Target, a phage major tail protein of the TP901-1 family from Alistipes indistinctus (possibly a single domain of it): MPTPVITSENKILGNNFRLYLIEESTNTPIPTENNVSLSISNESIDSTDKRVNWAQFIDGVKGWTASEEFHYTQVKEDPGFKLVQKLISGDTRTQVIIGKISEEGDIAFKGYVRISGIDISAASNELMTCSMSLTGDGELEIVEKTAAA

Starting design, a 94-residue minibinder: SRRRSLRGFRRRRLRRPFRRFLRRFRRLIRKYRKPGRKLYLLFIYYNDDPDADPDADPKNQRVFIFPADSDEEAEKRAEEKLKEYPNGDWELEE

In silico complex, binder last:
Amino acid sequence: MPTPVITSENKILGNNFRLYLIEESTNTPIPTENNVSLSISNESIDSTDKRVNWAQFIDGVKGWTASEEFHYTQVKEDPGFKLVQKLISGDTRTQVIIGKISEEGDIAFKGYVRISGIDISAASNELMTCSMSLTGDGELEIVEKTAAA
Amino acid sequence: SRRRSLRGFRRRRLRRPFRRFLRRFRRLIRKYRKPGRKLYLLFIYYNDDPDADPDADPKNQRVFIFPADSDEEAEKRAEEKLKEYPNGDWELEE
């Protein structure tokens, strides 16, 4: 199976590309997510060595950021609202998976983020949209969805 | 603690969903904010239509919520954000 290759723009495209919050070994998506993006800054890697591409890519990561856009809900246990709580408290790093993890063998990115700020827009008679700026805090890991035991 | 306005125009009327969010947000601040943590709110009232009459009431509202260690740092961050909204009315508060 060929290893996925990140584009020269360091943006990732794919079906069901989502952000998941990791809590107590559970991956929780944000139900009202509109969009997620992942931006990776890394050193150039020679793409002719397919077995090395992902390992060298991750090893060369200089930094990464993400953006998460979702609609605000009033549900108390909404995972998106938990991110608002973390911004308020100043409590630390949140572990996330960003990517597609719907099928066995799917490849996604795992790491810790800090919330840099929350941009909230409201237009006439429209729902509120929250856009969170996430700064990578530490390594970005490649993970593979495995079969349930 | 008291809210105070740092810079900006007089606050415009907020839309109802936004008022509901802010009421809940302020409750969360009282419950979860740690001593010494400073959060700033930059309110922006604007029109995303470039042909809009500059004297017309703004149709769009936005708030940018972010931490900063001082009023000076917060003002710098707000100035950078406001470059995206050069004709917008705005208010920055702690």
């Amino acid at each position: 199976m060929p290893t996925p290759v990140i584009t020269s723009e360091n943006k990732i495209l794919g079906n069901n590309f989502r952000l998941y919050l990791i809590e107590e070994s559970t991956n929780t998506p944000i139900p009202t997510e509109n969009n997620v993006s992942l931006s990776i800054s890394n050193e150039s890697i020679d793409s002719t060595d397919k077995r090395v591409n992902w390992a060298q890519f991750i090893d060369g990561v200089k930094g990464w950021t993400a953006s998460e856009e979702f609609h605000y809900t009033q549900v108390k246990e909404d995972p998106g609202f938990k991110l608002v709580q973390k911004l308020i408290s100043g409590d630390t790093r949140t572990q996330v998976i960003i990517g597609k993890i719907s099928e066995e063998g799917d490849i996604a990115f795992k790491g810790y983020v800090r919330i840099s700020g929350i941009d909230i827009s409201a237009a006439s008679n429209e729902l509120m949209t929250c856009s969170m700026s996430l700064t990578g805090d530490g390594e970005l890991e490649i993970v593979e969805k495995t079969a349930a035991a | 603690s008291r809210r105070r306005s740092l810079r900006g125009f007089r606050r415009r009327r907020l839309r109802r969903p936004f008022r509901r969010f802010l009421r809940r947000f302020r409750r969360l601040i009282r419950k979860y904010r740690k001593p010494g943590r400073k959060l700033y709110l930059l309110f922006i009232y604007y029109n995303d239509d470039p042909d809009a009459d500059p004297d017309a009431d703004p149709k769009n509202q936005r708030v940018f919520i972010f931490p900063a260690d001082s009023d000076e740092e917060a003002e710098k961050r707000a100035e950078e954000k406001l470059k995206e909204y050069p004709n917008g009315d705005w208010e920055l508060e702690e």

The site on the target comprises a helix running through Phe81 to Ser89, a strand from Ser116 to Ser124, and nearby residues including Tyr72 and Met128. The binder lays its first helix across this surface and pairs its second strand with the target strand. All structures and binding outcomes here are computed, and none is measured.

## Mutant 1: F21L

Phe21, in the binder's first helix, packs against target Tyr72, Phe81, Ile120 and Met128. With the running best (the starting design) as the baseline, F21L lowers predicted affinity. Leu21 only grazes target Ala122 and Met128. Binder Phe25 picks up contacts with Ile120 and Met128, but leucine is probably too small to fill this hydrophobic patch.

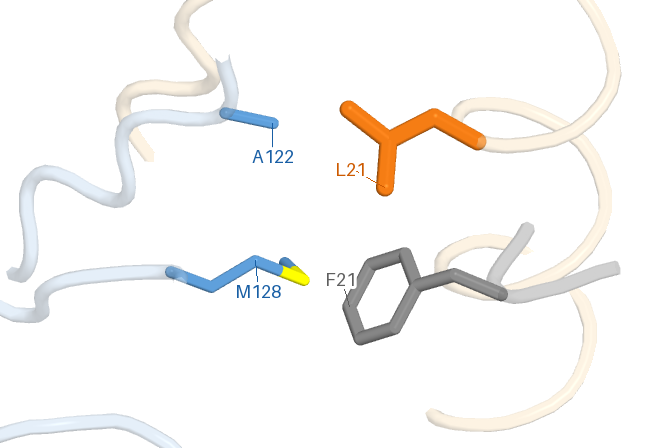
F21L near target Ala122 and Met128, with the old binder overlaid on the new pose, the old side chain gray, the new one orange and target residues blue. Throughout, dashed lines are the polar contacts of just the one model drawn; a bond that most other predictions lack is treated as absent in the text.

## Mutant 2: F21W + R62K

Binder Phe21 occupies that same patch, while strand residue Arg62 lies against target Asp119 and Ser121 and forms a salt bridge with Asp119. Next to the running best, the F21W + R62K variant is predicted to bind about equally well. Trp21 keeps target Tyr72, Ile120 and Met128 but not Phe81, and Lys62 keeps the packing without the salt bridge. A large aromatic ring seems to suffice at 21, though the edits could offset each other.

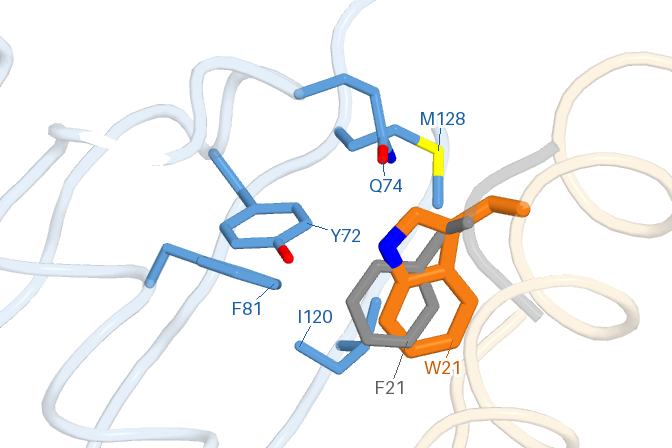
F21W with target Tyr72, Gln74, Phe81, Ile120 and Met128.

## Mutant 3: R24K + K34L

Binder Arg24, on the first helix, hydrogen-bonds to target Tyr72 and rests on Phe81, and loop residue Lys34 pairs with target Asp91. Under R24K + K34L, modelled affinity moves downward. Lys24 retains only the Phe81 contact, while Leu34 settles on target Ser89 and Gly90. Each edit removes a polar interaction, and either loss could be responsible.

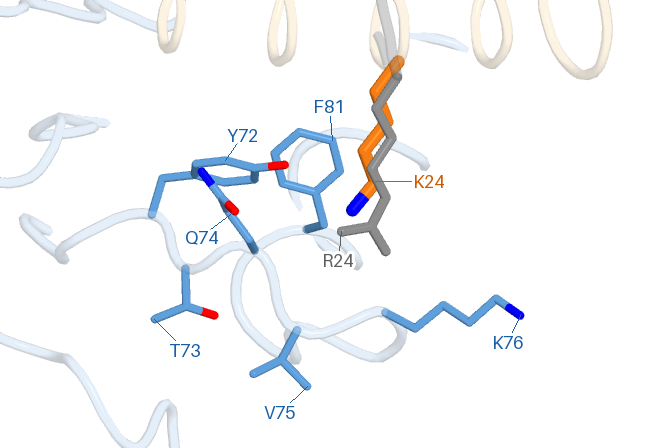
R24K with target Tyr72 through Lys76 and Phe81.

## Mutant 4: F25G + F66W

Binder Phe25 sits on Val84 and Ile88 of the target helix, and strand residue Phe66 brushes target Ser116 and Gly117. When F25G + F66W is put into the binder, predicted affinity falls sharply. The complex cannot be modelled reliably. Glycine removes a hydrophobic side chain and tends to destabilize helices, but its effect cannot be separated from that of Trp66.

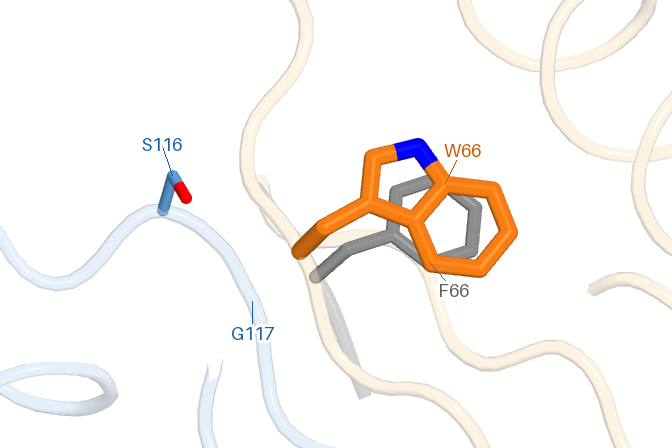
F66W with target Ser116 and Gly117.

## Mutant 5: R37A + V63W

Binder loop residue Arg37 hydrogen-bonds to the backbone of target Leu87 and Ile88 and touches Gly90. Strand residue Val63 meets target Ile120 through both backbone pairing and packing. Computed affinity after R37A + V63W is greatly reduced. Ala37 merely skims target Ser89, whereas Trp63 keeps both Ile120 contacts. The lost hydrogen bonds are a plausible cause, although tryptophan's bulk may also contribute.

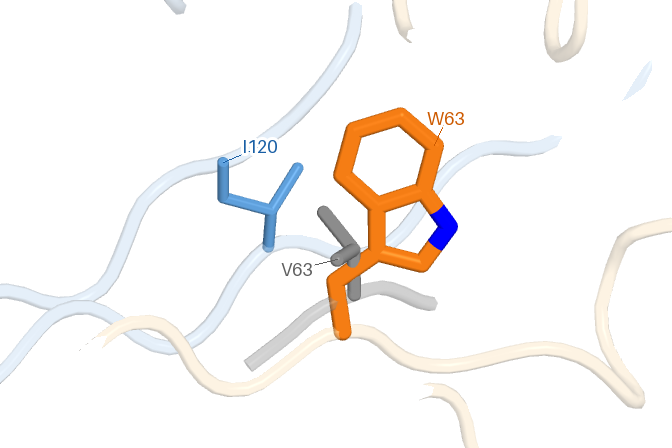
V63W with target Ile120.

## Mutant 6: Y32D + I65F

Binder Tyr32, in a loop, hydrogen-bonds to and lies against target Gln85. Strand residue Ile65 pairs with the backbone of target Ile118 and touches Leu87. Y32D + I65F, compared with the running best, is predicted to reduce affinity severely. No dependable binding arrangement emerges. Aspartate may be too short to replace tyrosine, or phenylalanine may crowd the paired strands.

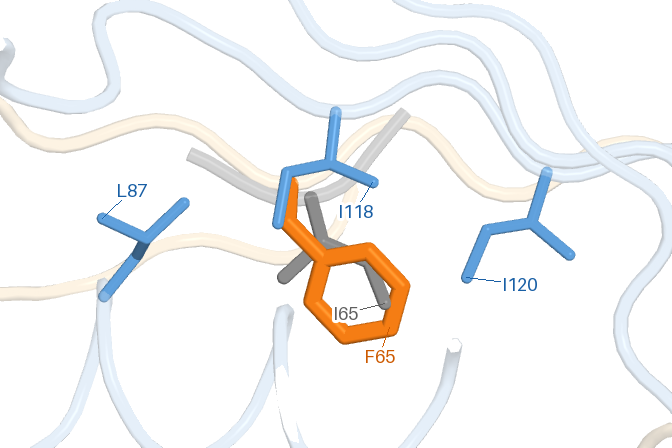
I65F with target Leu87, Ile118 and Ile120.

## Mutant 7: L28A

Leu28, in the binder's first helix, contacts target Phe81 and Ile88. Against the running best, L28A keeps predicted affinity near baseline. Ala28 still reaches Phe81, and binder Phe21 gains target Val84, although hydrogen bonds from binder Tyr32 and Arg37 are lost. Leucine's extra bulk appears dispensable here.

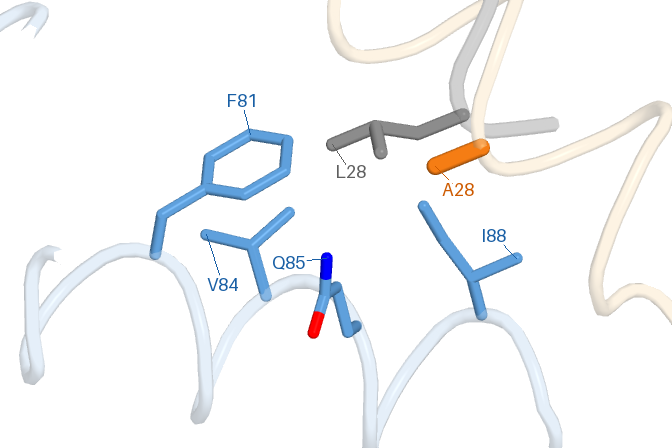
L28A with target Phe81, Val84, Gln85 and Ile88.

## Mutant 8: F25W + F66Q

Binder Phe25 covers target Val84 and Ile88, and binder Phe66 lies at the fringe, by target Ser116 and Gly117. Next to the running best, the F25W + F66Q variant is expected to bind far worse. Trp25 retains only Ile88, and Gln66 makes no persistent contact. Tryptophan may fit poorly against the target helix, or Phe66 may support the binder's own fold. As in mutant 4, the two positions change together.

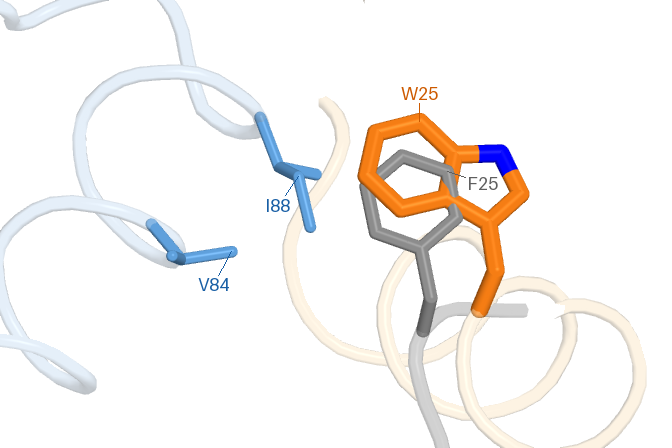
F25W with target Val84 and Ile88.

## Mutant 9: K34H

Lys34, in the binder's loop, forms a salt bridge with target Asp91. Under K34H, predicted affinity declines. His34 rests on target Ser89, and binder Arg37 loses its hydrogen bond to the target's Ile88 backbone. Like leucine in mutant 3, histidine lacks lysine's reach and dependable positive charge, which probably suit this acidic spot.

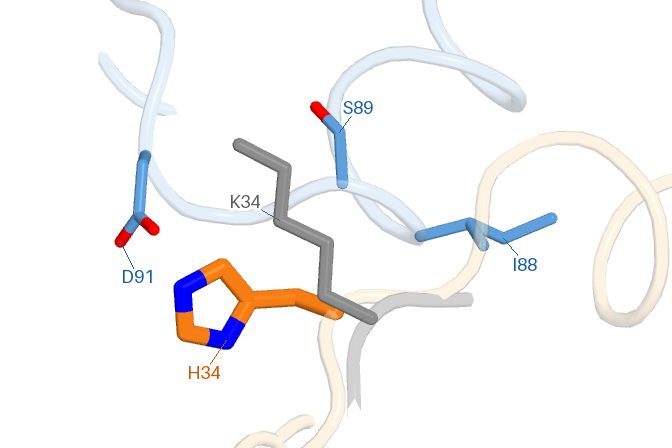
K34H with target Ile88, Ser89 and Asp91.

## Mutant 10: R20E + L28Y

On the binder's first helix, Arg20 just reaches target Gln74, and Leu28 lies on target Phe81 and Ile88. With R20E + L28Y in the binder, computed affinity falls. Glu20 stays peripheral. Tyr28 shifts to target Gln85 and Ser89 and hydrogen-bonds to the Gln85 backbone, while binder Tyr32 loses its hold on Gln85. The larger ring may displace its neighbour, though the charge reversal at 20 could also matter.

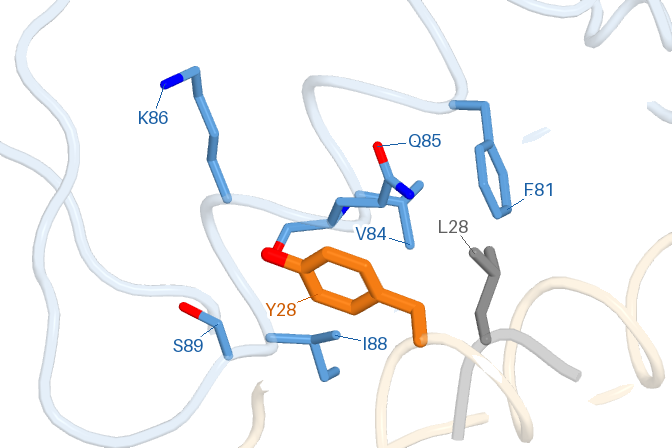
L28Y with target Phe81 and Val84 through Ser89, apart from Leu87.

## Mutant 11: R37Y + V63I

Binder Arg37 engages the backbone of target Leu87 and Ile88 and touches Gly90, while binder Val63 pairs with and packs against target Ile120. Predicted affinity after R37Y + V63I is improved, and this mutant becomes the running best. Tyr37 keeps the Leu87 hydrogen bond and covers target Ser89 and Gly90. Ile63 keeps only the backbone pairing. Tyrosine may suit the end of the target helix by combining a hydrogen-bond donor with a flat surface, but neither edit is tested alone.

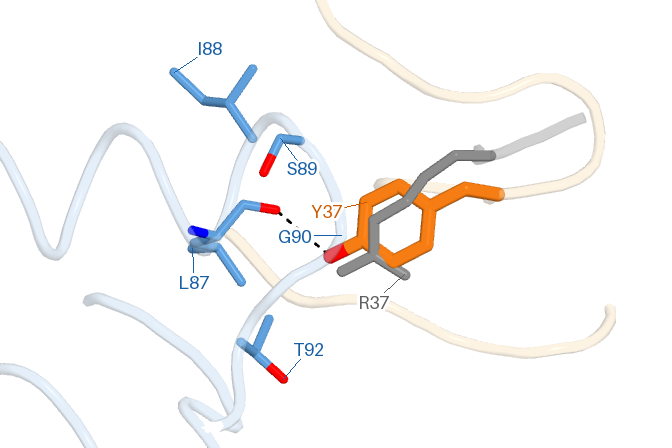
R37Y with target Leu87 through Gly90 and Thr92.

## Mutant 12: I29K

In the new running best, binder helix residue Ile29 makes only glancing contact with target Ile88. I29K, compared with that design, is predicted to enhance affinity, and it is carried forward. Lys29 is equally marginal, so its own contacts do not explain the gain. Binder Phe21 gains target Val84 and Met128, and binder Arg24 gains a hydrogen bond to target Tyr72, suggesting that the helix seats better.

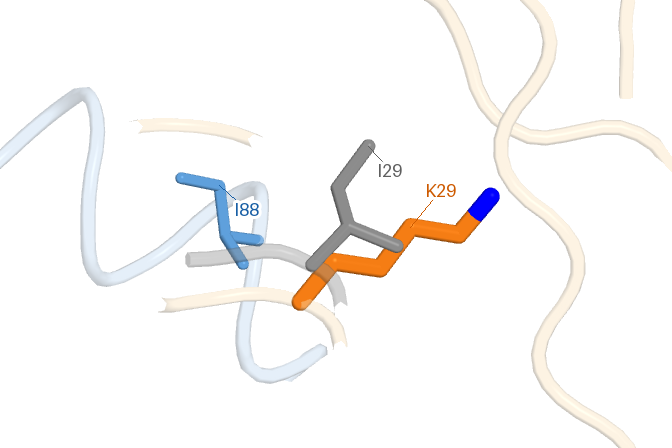
I29K with target Ile88.

## Mutant 13: I63F

Binder Ile63 pairs with the backbone of target Ile120. With the running best as the baseline, I63F lowers modelled affinity. Phe63 keeps the pairing and adds side-chain contact with Ile120, but binder Phe18 loses its own contact there. An aromatic ring may crowd this space, which would also fit the tryptophan in mutant 5.

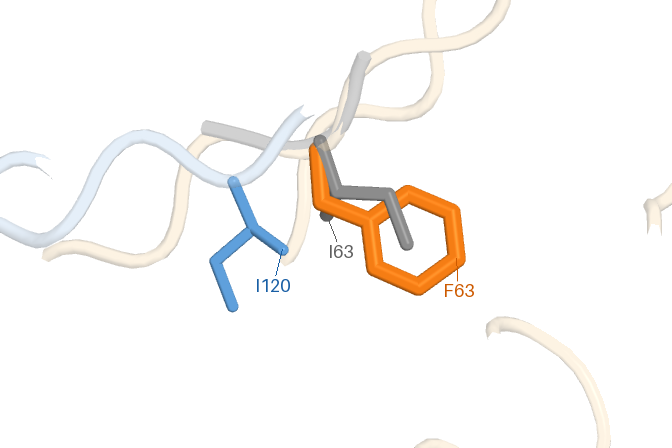
I63F with target Ile120.

## Mutant 14: R20N

Binder Arg20 sits at the edge of the interface, brushing target Gln74. Next to the running best, the R20N variant is predicted to bind about as well, and it is not retained. Asn20 is just as peripheral. Binder Arg15 gains a hydrogen bond to the target's Ala122 backbone, without evident benefit. The positive charge at 20 seems unnecessary.

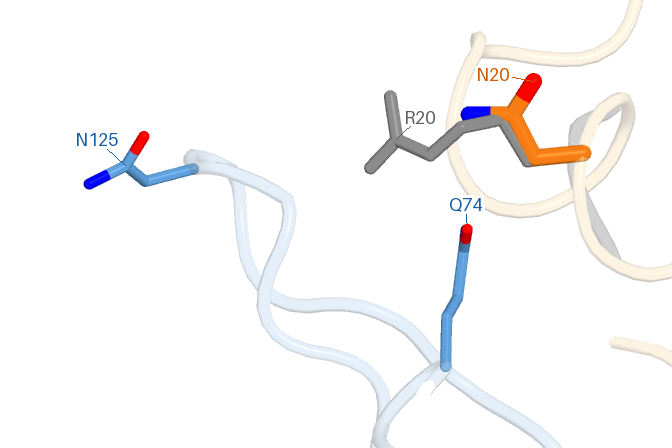
R20N with target Gln74 and Asn125.

## Mutant 15: F18L + R24F

Binder helix residue Phe18 spans target Ile120, Ser121, Ala122 and Met128. Binder Arg24 hydrogen-bonds to target Tyr72 and the Gln74 backbone, and lies against Gln74 and Phe81. Under F18L + R24F, predicted affinity moves downward. Leu18 keeps only Ala122, and Phe24 only Phe81. Reduced hydrophobic coverage and lost hydrogen bonds are both plausible causes.

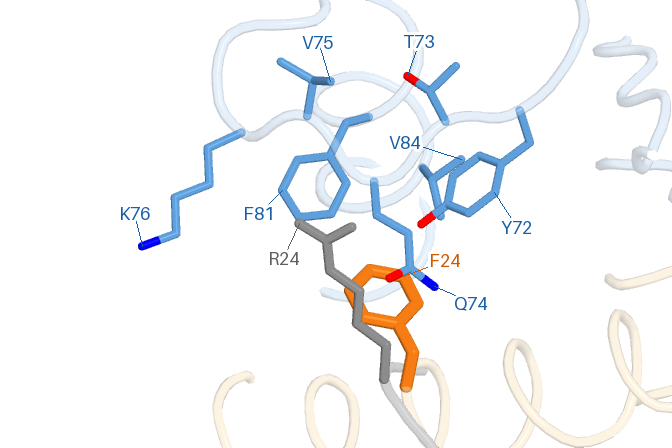
R24F with target Tyr72 through Lys76, Phe81 and Val84.

## Mutant 16: Y37I

Binder Tyr37 hydrogen-bonds to the backbone of target Leu87 and covers Ser89 and Gly90. When Y37I is introduced, predicted affinity falls steeply. Ile37 touches only Gly90. Arginine and tyrosine can both donate a hydrogen bond to the exposed carbonyls at the end of the target helix, whereas isoleucine and alanine cannot, which likely explains the drop.

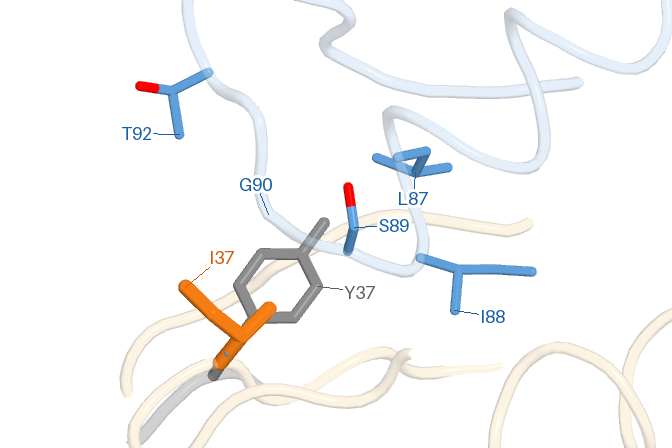
Y37I with target Leu87 through Gly90 and Thr92.

## Final design

The best design overall is mutant 12, carrying I29K + R37Y + V63I. It has a confidently modelled interface and is predicted to bind far better than the starting design.

Final sequence: SRRRSLRGFRRRRLRRPFRRFLRRFRRLKRKYRKPGYKLYLLFIYYNDDPDADPDADPKNQRIFIFPADSDEEAEKRAEEKLKEYPNGDWELEE

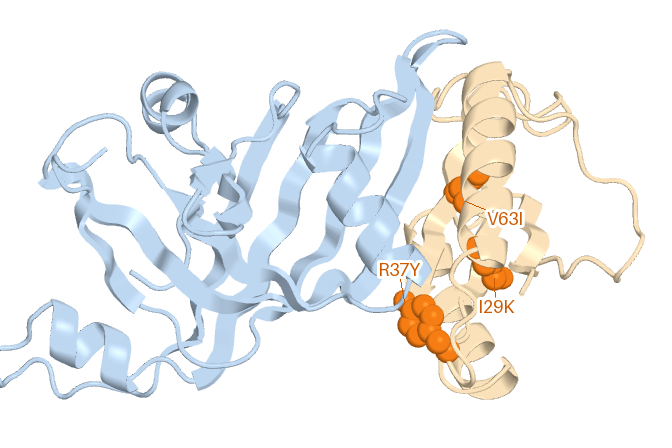
The whole final complex, with the target pale blue, the binder pale orange and side chains that differ from the start as orange spheres.

## What the target wants

The predictions favor aromatic side chains on the binder helix, over the hydrophobic surface around target Tyr72, Val84, Ile88, Ile120 and Met128. Position 21 prefers a large ring to leucine. Phe18, Phe25 and the hydrogen-bonding Arg24 look worth keeping, although each is tested only in paired edits, as are Tyr32, Ile65 and Phe66.

At the end of the target helix, they favor a long hydrogen-bond donor such as tyrosine at binder position 37, and lysine at 34, which in the final model bonds to the target's Gly90 backbone. Along the target strand, the modelled interface rests on backbone pairing from binder positions 63 and 65, with a branched aliphatic residue preferred at 63. Binder Arg62 and Lys81 both form salt bridges with target Asp119.

At the margins, binder position 29 does better with lysine than isoleucine, 20 tolerates asparagine and 28 tolerates alanine. The predictions argue against aliphatic residues at 37, histidine or leucine at 34, and bulky rings at 63 and possibly 28.